Q: What are the starting sequences?

A: The target is glyoxalase I from Gammaproteobacteria: MKTSDPQENAVKKLLSELEVELRRQNLWESAPPSSHQLSSTEPFCVDTLSLPQWLQWIFIPRIKAIMDGGGVLPSNCEIAPYAEQVLPEVPEYTDRVQNLIEKIDTKLS

The binder is a nanobody: QVQLVESGGGLVQAGGSLRLSCAASGFSISLYTMYWYRQAPGKEREWVAAIDPDAEYIEYADSVKGRFTISRDNAKNTVYLQMNSLKPEDTAVYYCYVLTDSEYWGQGTQVTVSA

Here is the predicted structure of the unmutated complex.
């Protein structure tokens, strides 16, 4: 994957920044959730995963797989509206994660 | 076709060492966190170690900290597990694992540690 797509380059950088921030906030897990949790068909896996878990275990790997395979990045993800509702309830939350999610939504619009 | 193939298992006496390899094909490991798991007879599969794409973040289960080292060679598309100071309780089938848009597991390699 060469550096010919500015959108992909921006998305890669934002995903890396999101990972760093999730680690800094102690929201990044060392081991994956169960296969049952990962198999949810609900939006954002709301029945089995918290939003930080969904970002780490579903969203980030999926976006990376799309870019690695040369596929079309999703549009209108609208993660930020959901994050505004749920992230304030997460212990140790700061708005830095919310801001990164907003930037990611913008680059994927 | 994503495929993970583990190798390097065997029989070793307690206190000994083994180095496991996981050769990946059908995708580039350079973008993904790679994992080792193990499953002892009669037990559920358990997580052992994880290494992020840049090898900047490395995590271990408490039971193996200080004895096991996970590493990666992205150019060879291969992940390693160096196992030192082996104990009989480390006896298990060891699996390589990656989560992309789906979960992928290797076939496993047997490690047996005799007293």
């Amino acid at each position: 994957m060469k550096t010919s797509d500015p959108q992909e380059n921006a998305v890669k950088k934002l995903l890396s920044e999101l990972e760093v921030e999730l680690r800094r906030q102690n929201l990044w897990e060392s081991a994956p959730p169960s296969s049952h949790q990962l198999s949810s068909t609900e939006p954002f896996c709301v029945d089995t995963l918290s939003l930080p878990q969904w970002l780490q275990w579903i969203f980030i790997p999926r976006i990376k797989a799309i870019m690695d395979g040369g596929g079309v990045l999703p549009s209108n993800c609208e993660i930020a509206p959901y994050a505004e509702q749920v992230l304030p309830e997460v212990p140790e939350y700061t708005d830095r994660v919310q801001n990164l999610i907003e930037k990611i939504d913008t680059k994927l619009s | 076709q994503v495929q993970l193939v583990e190798s390097g298992g065997g029989l070793v006496q307690a206190g000994g060492s083994l180095r496991l390899s996981c050769a990946a094909s059908g995708f580039s490991i350079s973008l993904y966190t790679m994992y080792w798991y193990r499953q002892a007879p009669g037990k559920e599969r358990e997580w052992v170690a994880a290494i992020d794409p840049d090898a900047e973040y490395i995590e271990y289960a408490d039971s193996v900290k200080g004895r096991f080292t996970i590493s990666r060679d992205n150019a060879k598309n291969t992940v390693y597990l160096q196992m030192n100071s082996l104990k009989p309780e480390d006896t298990a089938v060891y699996y390589c694992y990656v989560l992309t848009d789906s979960e992928y597991w290797g076939q496993g390699t047997q490690v047996t540690v005799s007293a």

Numbering is sequential along each chain. All structures and binding changes here are computed predictions, not measurements.

Q: How does the starting design sit?

A: Binder Tyr35, Tyr37, Trp47, Glu59 and Tyr97 gather around the target's Ser30-Ala31-Pro32 loop. In CDR3, Leu99 and Glu103 meet helical target residues Ser35, Leu38 and Trp57. In CDR1, Leu31 and Tyr32 reach target Lys64, Ala65 and Asp68. Each step is compared with the parent, the best design so far.

Q: In the model, do Y57F and T100Y together tighten or loosen the complex?

A: They loosen it, leaving no reliable pose. Binder Tyr57 in CDR2 rests against target Arg23, while Thr100 in CDR3 only grazes target Pro61. Either the lost hydroxyl at 57 or the added bulk at 100 could be responsible.

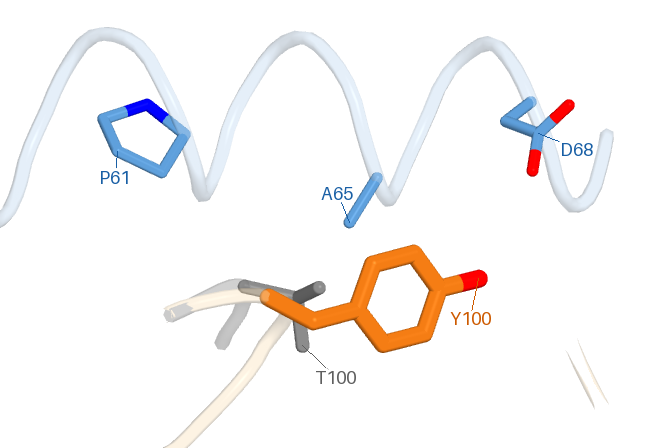
T100Y near target Pro61, Ala65 and Asp68, with the old side chain gray, the new one orange and target residues blue. Throughout, dashed lines are the polar contacts of just the one model drawn; the description keeps to bonds found in a majority of the models.

Q: Is the Y32Q variant predicted to be the better binder?

A: Yes, predicted better. Binder Tyr32 hydrogen-bonds to the backbone of target Ala65, whereas glutamine bonds to that of Pro61. Binder Ser28 also gains a backbone hydrogen bond with target Asp68. The slimmer, flexible side chain may let CDR1 settle against the helix. This becomes the parent.

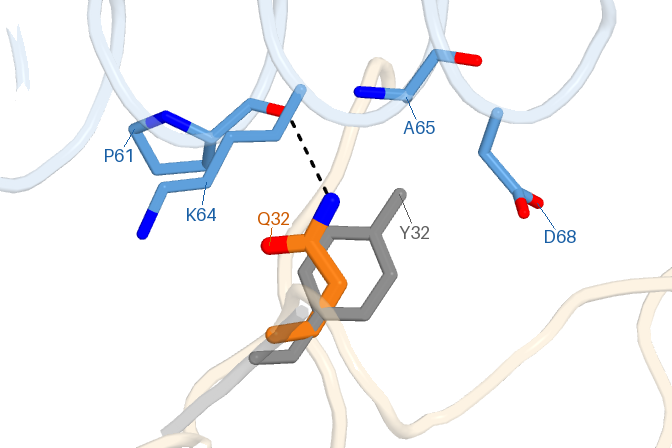
Y32Q with target Pro61, Lys64, Ala65 and Asp68.

Q: How does Y35M with L99I stack up against the parent?

A: Far behind on predicted binding. In the parent, binder Tyr35 touches target Pro32 and Trp57, and Leu99 touches target Leu38 and Trp57. Both changes alter this hydrophobic patch, and the variant cannot be placed with confidence. This step cannot separate their effects.

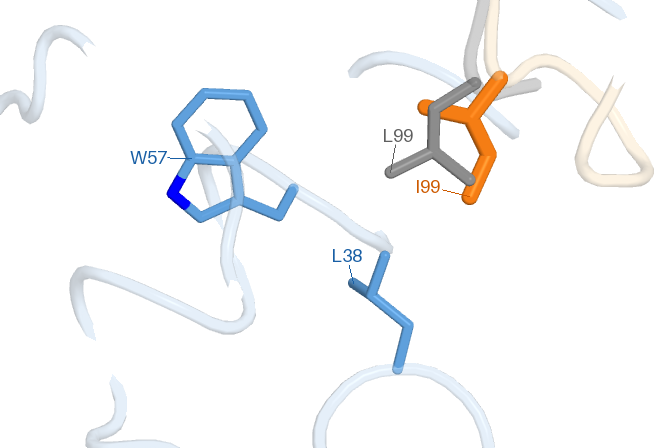
L99I beside target Leu38 and Trp57, with the variant laid onto the parent's pose.

Q: Would E103G bind more weakly than the parent, or more strongly?

A: Much more weakly, the model predicts, with no dependable pose. Binder Glu103 hydrogen-bonds to target Ser35 and lies against Ser35 and Leu38. Glycine has no side chain to do either job, and may also make CDR3 floppier.

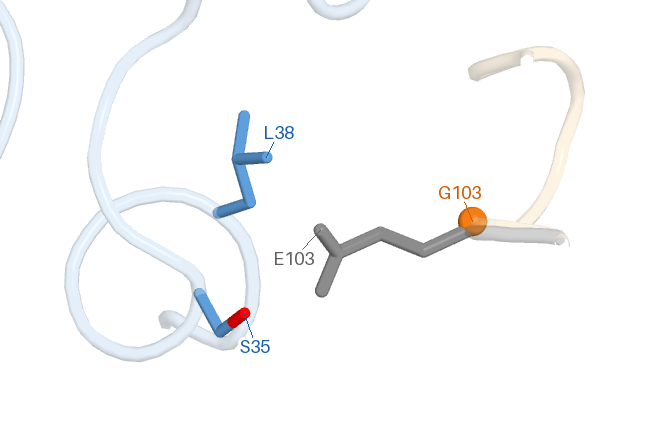
E103G near target Ser35 and Leu38, overlaid on the parent's pose.

Q: Evaluate Y35M alone against the parent.

A: It is predicted to underperform badly, and its placement is uncertain. Methionine is hydrophobic, but probably cannot replace the flat ring that binder Tyr35 offers target Pro32 and Trp57. This change would suffice to explain the earlier loss alongside L99I.

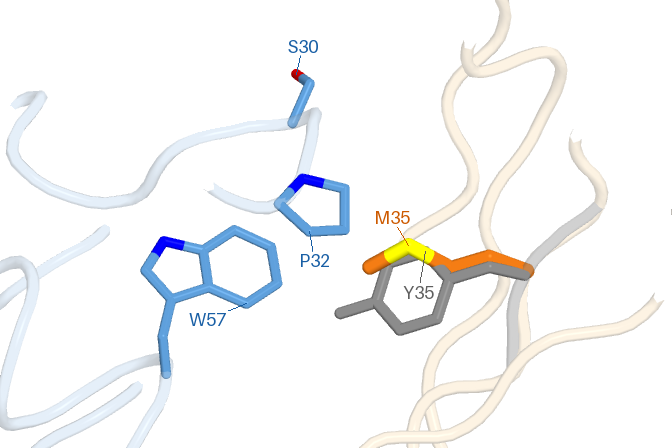
Y35M with target Ser30, Pro32 and Trp57, overlaid on the parent's pose.

Q: What happens to binding with E103L?

A: Predicted binding drops sharply, and no clear pose emerges. Leucine keeps some bulk at binder position 103, but its side chain cannot hydrogen-bond to target Ser35. Together with the glycine result, this suggests that the polar tip matters.

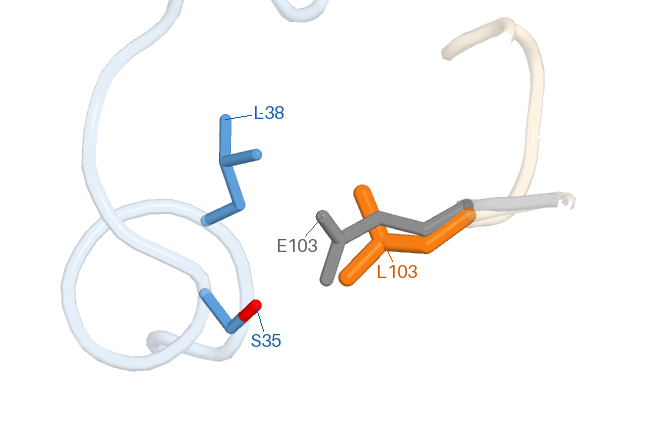
E103L near target Ser35 and Leu38, overlaid on the parent's pose.

Q: Does Y57Q tighten or loosen the modelled complex?

A: It loosens it greatly, leaving the pose unresolved. The ring of binder Tyr57 lies against target Arg23, and aromatic faces pair well with arginine's flat, charged end. Glutamine keeps polarity but probably cannot supply that surface.

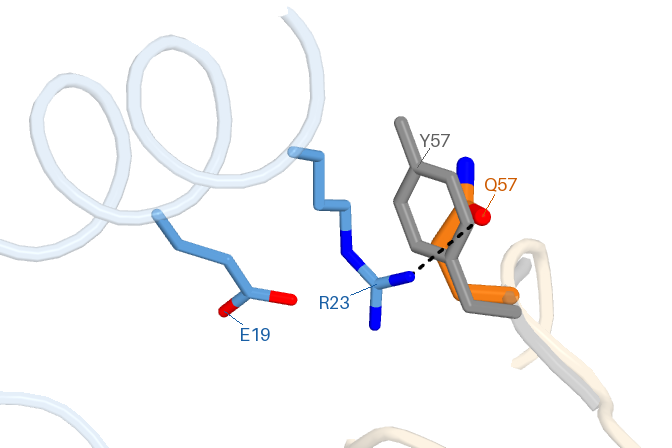
Y57Q with target Glu19 and Arg23.

Q: Is the variant with Q32E and T100A predicted to bind better?

A: No, predicted far worse, with no trustworthy pose. In the parent, binder Gln32 hydrogen-bonds to the backbone of target Pro61, and Thr100 touches target Ala65. Charged glutamate cannot donate a hydrogen bond as glutamine does, and alanine offers less surface. Either could contribute.

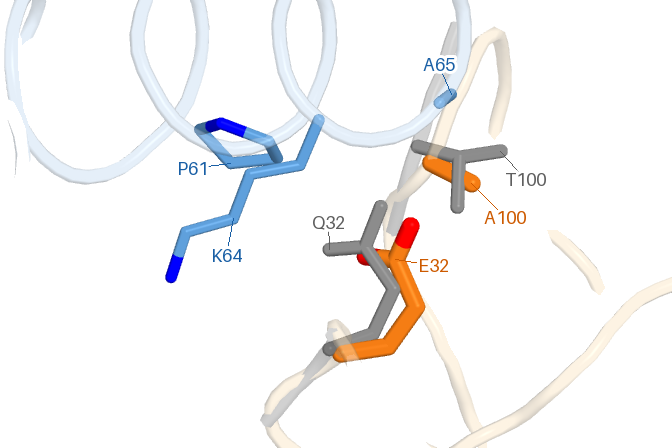
Q32E and T100A with target Pro61, Lys64 and Ala65, overlaid on the parent's pose.

Q: Where does F27M with S28D stand against the parent?

A: Far behind in the prediction, and without a settled placement. In CDR1, Phe27 just brushes target Asp68, and Ser28 has a backbone hydrogen bond with it. Aspartate at 28 may repel Asp68, though losing the ring at 27 could also disturb the loop.

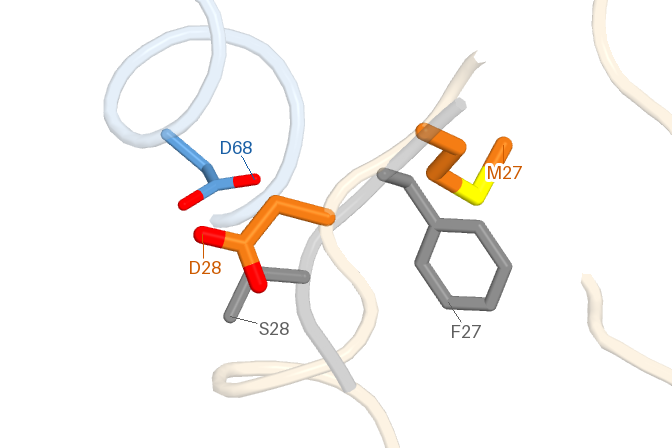
F27M and S28D near target Asp68.

Q: Would E59R bind more weakly or more strongly?

A: More weakly, according to the model. In the parent, Glu59 in CDR2 touches and hydrogen-bonds to target Ser30. With arginine the nanobody adopts a different pose, in which residue 59 meets target Gly70 and Val72. The longer, oppositely charged side chain seems a poor match for the original site.

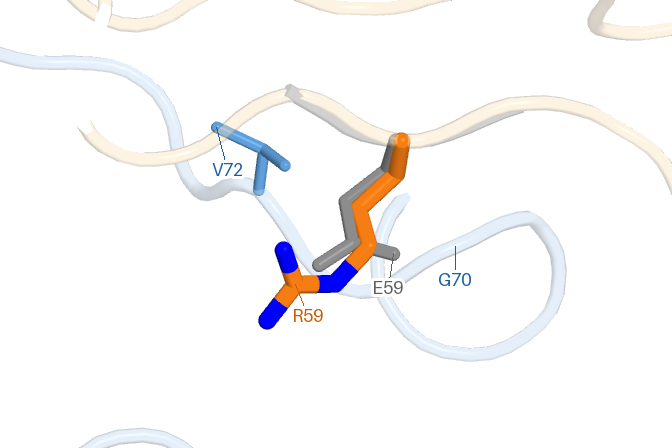
E59R with target Gly70 and Val72, the old binder laid onto the new pose.

Q: Evaluate L99F against the parent.

A: It is expected to do much worse, and the model finds no convincing pose. Binder Leu99 nestles against target Leu38 and Trp57. Phenylalanine is also hydrophobic, so its larger, rigid ring is the likely problem.

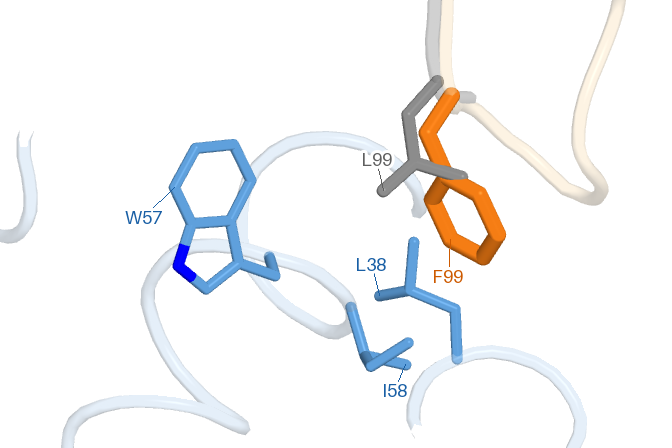
L99F with target Leu38, Trp57 and Ile58.

Q: What happens to binding with Y97I and L99I?

A: It falls steeply in the prediction, and the pose becomes uncertain. In CDR3, Tyr97 touches target Pro32, while Leu99 meets target Leu38 and Trp57. Losing an aromatic ring against proline is a plausible cause, but neither change is isolated.

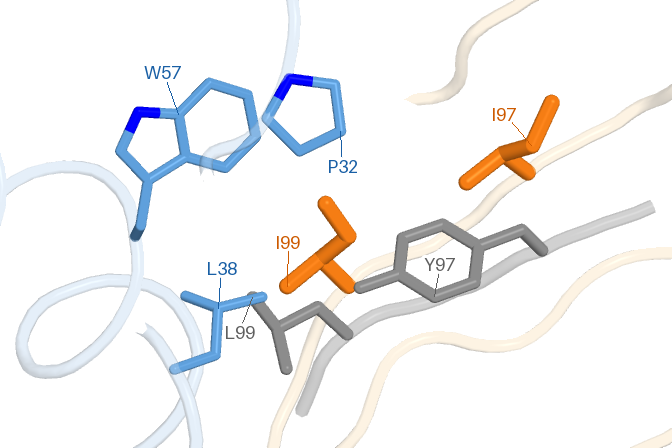
Y97I and L99I with target Pro32, Leu38 and Trp57.

Q: Do Y35L and Y57T tighten or loosen the computed complex?

A: They loosen it severely, and no firm pose remains. The binder loses the Tyr35 ring against target Pro32 and Trp57, and the Tyr57 ring against target Arg23. This fits the single changes at both positions, though each one's share here is unknown.

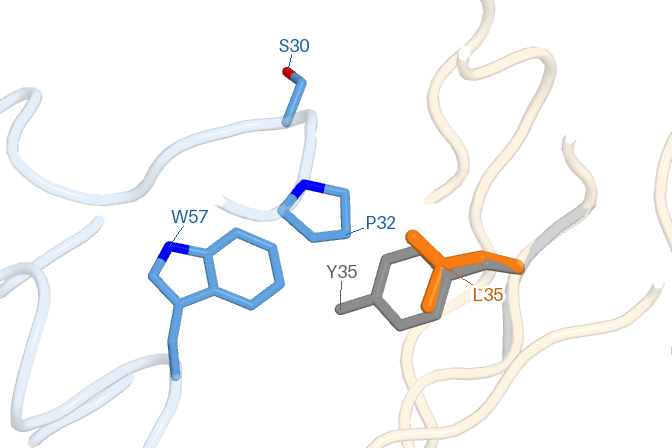
Y35L with target Ser30, Pro32 and Trp57, overlaid on the parent's pose.

Q: Is L31R with Y35W predicted to be the better binder?

A: No, predicted far worse, with no reliable placement. In the parent, binder Leu31 touches target Lys64 and has a backbone hydrogen bond with it. Arginine could repel that lysine, while tryptophan at 35 could crowd target Pro32 and Trp57. The two effects cannot be told apart.

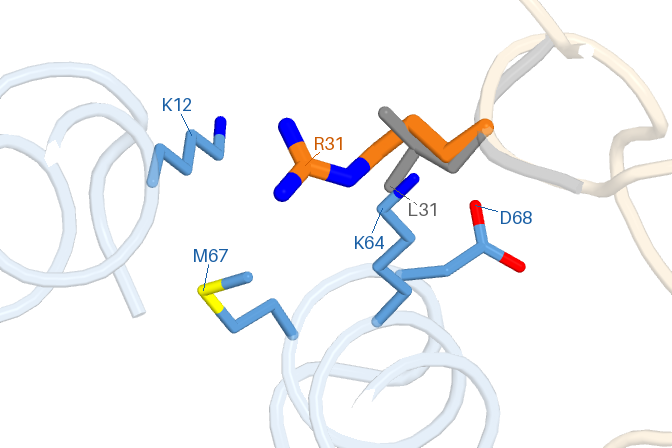
L31R with target Lys12, Lys64, Met67 and Asp68, overlaid on the parent's pose.

Q: How does L31W stack up against the parent?

A: Ahead of it on predicted binding. Binder residue 31 gives up its backbone hydrogen bond with target Lys64, but now spreads across Lys12, Lys64, Met67 and Asp68, and hydrogen-bonds to Asp68. The broad ring probably suits methionine and the lysines' hydrocarbon stems, and it carries a hydrogen-bond donor. This becomes the parent.

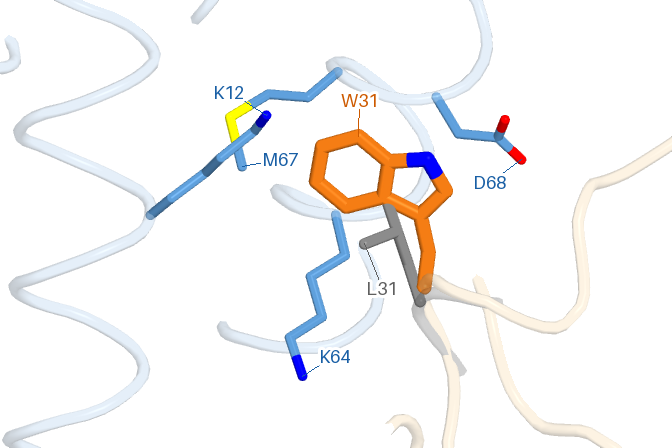
L31W with target Lys12, Lys64, Met67 and Asp68.

Q: Would A55G with L99I bind more weakly or more strongly?

A: More strongly, the model predicts. Binder Ile99 keeps leucine's contacts with target Leu38 and Trp57 and adds Pro61, although binder Glu103 loses touch with Leu38. Position 55 in CDR2 has no steady target contact before or after, so any effect there is probably indirect. Neither change can take sole credit, but isoleucine is evidently tolerated here, despite its two earlier pairings. Both carry forward into the new parent.

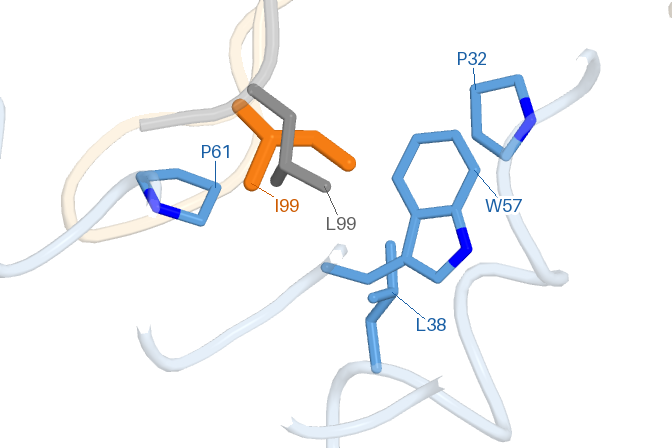
L99I with target Pro32, Leu38, Trp57 and Pro61.

Q: Evaluate F27E with W31L against the parent.

A: It is predicted to underperform by a wide margin. Binder Leu31 regains the backbone hydrogen bond with target Lys64, but loses tryptophan's reach to Lys12 and Met67 and its bond to Asp68. Glu27 lacks even phenylalanine's faint touch on Asp68.

Elsewhere, binder Ser28 loses its bond with target Asp68, Tyr35 leaves target Pro32, and Trp47 leaves target Ala31. New contacts, including a salt bridge from binder Glu59 to target Arg23, apparently do not compensate. Losing tryptophan probably hurts, and F27E may too.

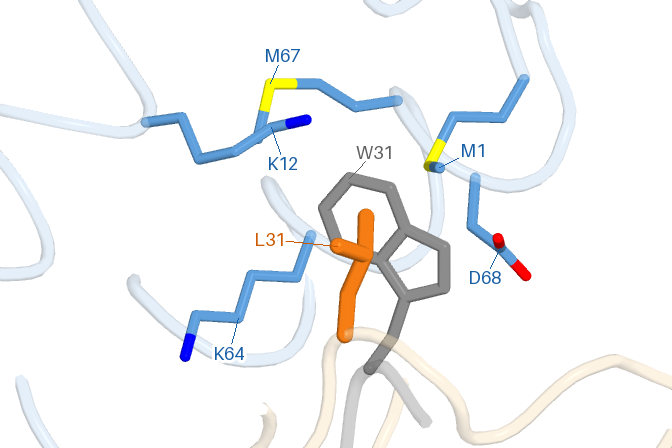
W31L with target Met1, Lys12, Lys64, Met67 and Asp68.

Q: What happens to binding with Y97F?

A: It goes down in the prediction. Binder Phe97 still touches target Pro32, but other binder residues lose contacts: Tyr35 with target Pro32, Glu59 with Ser30, and Ile99 with Leu38. The hydroxyl may help organize this face, though the contacts do not show how.

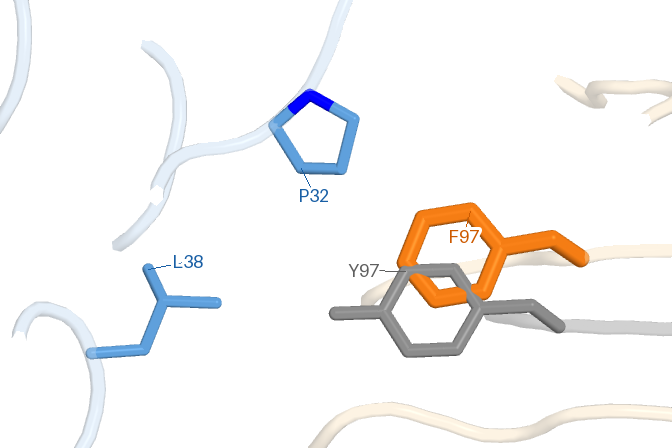
Y97F with target Pro32 and Leu38.

Q: Which design is best overall?

A: The one carrying L31W, Y32Q, A55G and L99I. It has a confidently modelled interface and is predicted to bind far better than the start: QVQLVESGGGLVQAGGSLRLSCAASGFSISWQTMYWYRQAPGKEREWVAAIDPDGEYIEYADSVKGRFTISRDNAKNTVYLQMNSLKPEDTAVYYCYVITDSEYWGQGTQVTVSA

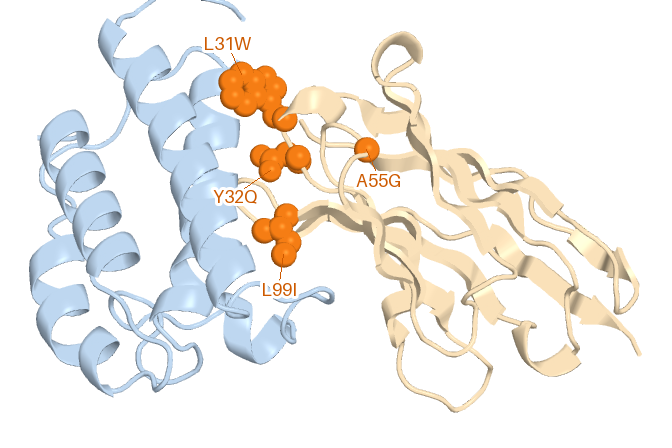
The final complex, target pale blue and binder pale orange, with side chains that differ from the start as orange spheres.

Q: What does this target want from a binder?

A: The predictions favor aromatic residues around the target's Ser30-Ala31-Pro32 loop. Binder Tyr35 and Tyr97 both resist the replacements tried, while framework Tyr37 and Trp47 make contact but are untested. Binder Tyr57 suits target Arg23, and Glu59 and Glu103 suit target Ser30 and Ser35, respectively.

Along the target stretch from Pro61 to Asp68, the model prefers a broad tryptophan at binder position 31 and a neutral, hydrogen-bonding glutamine at 32, with Ser28 bonding to Asp68. Against target Leu38 and Trp57, it favors a medium-sized aliphatic residue at binder position 99.

The predictions argue against removing the binder's rings at 35 or 57, the hydroxyl at 97 or the polar tip at 103, and against phenylalanine at 99 or arginine at 59. New charges in CDR1 also look unfavorable, though each appears only alongside another change.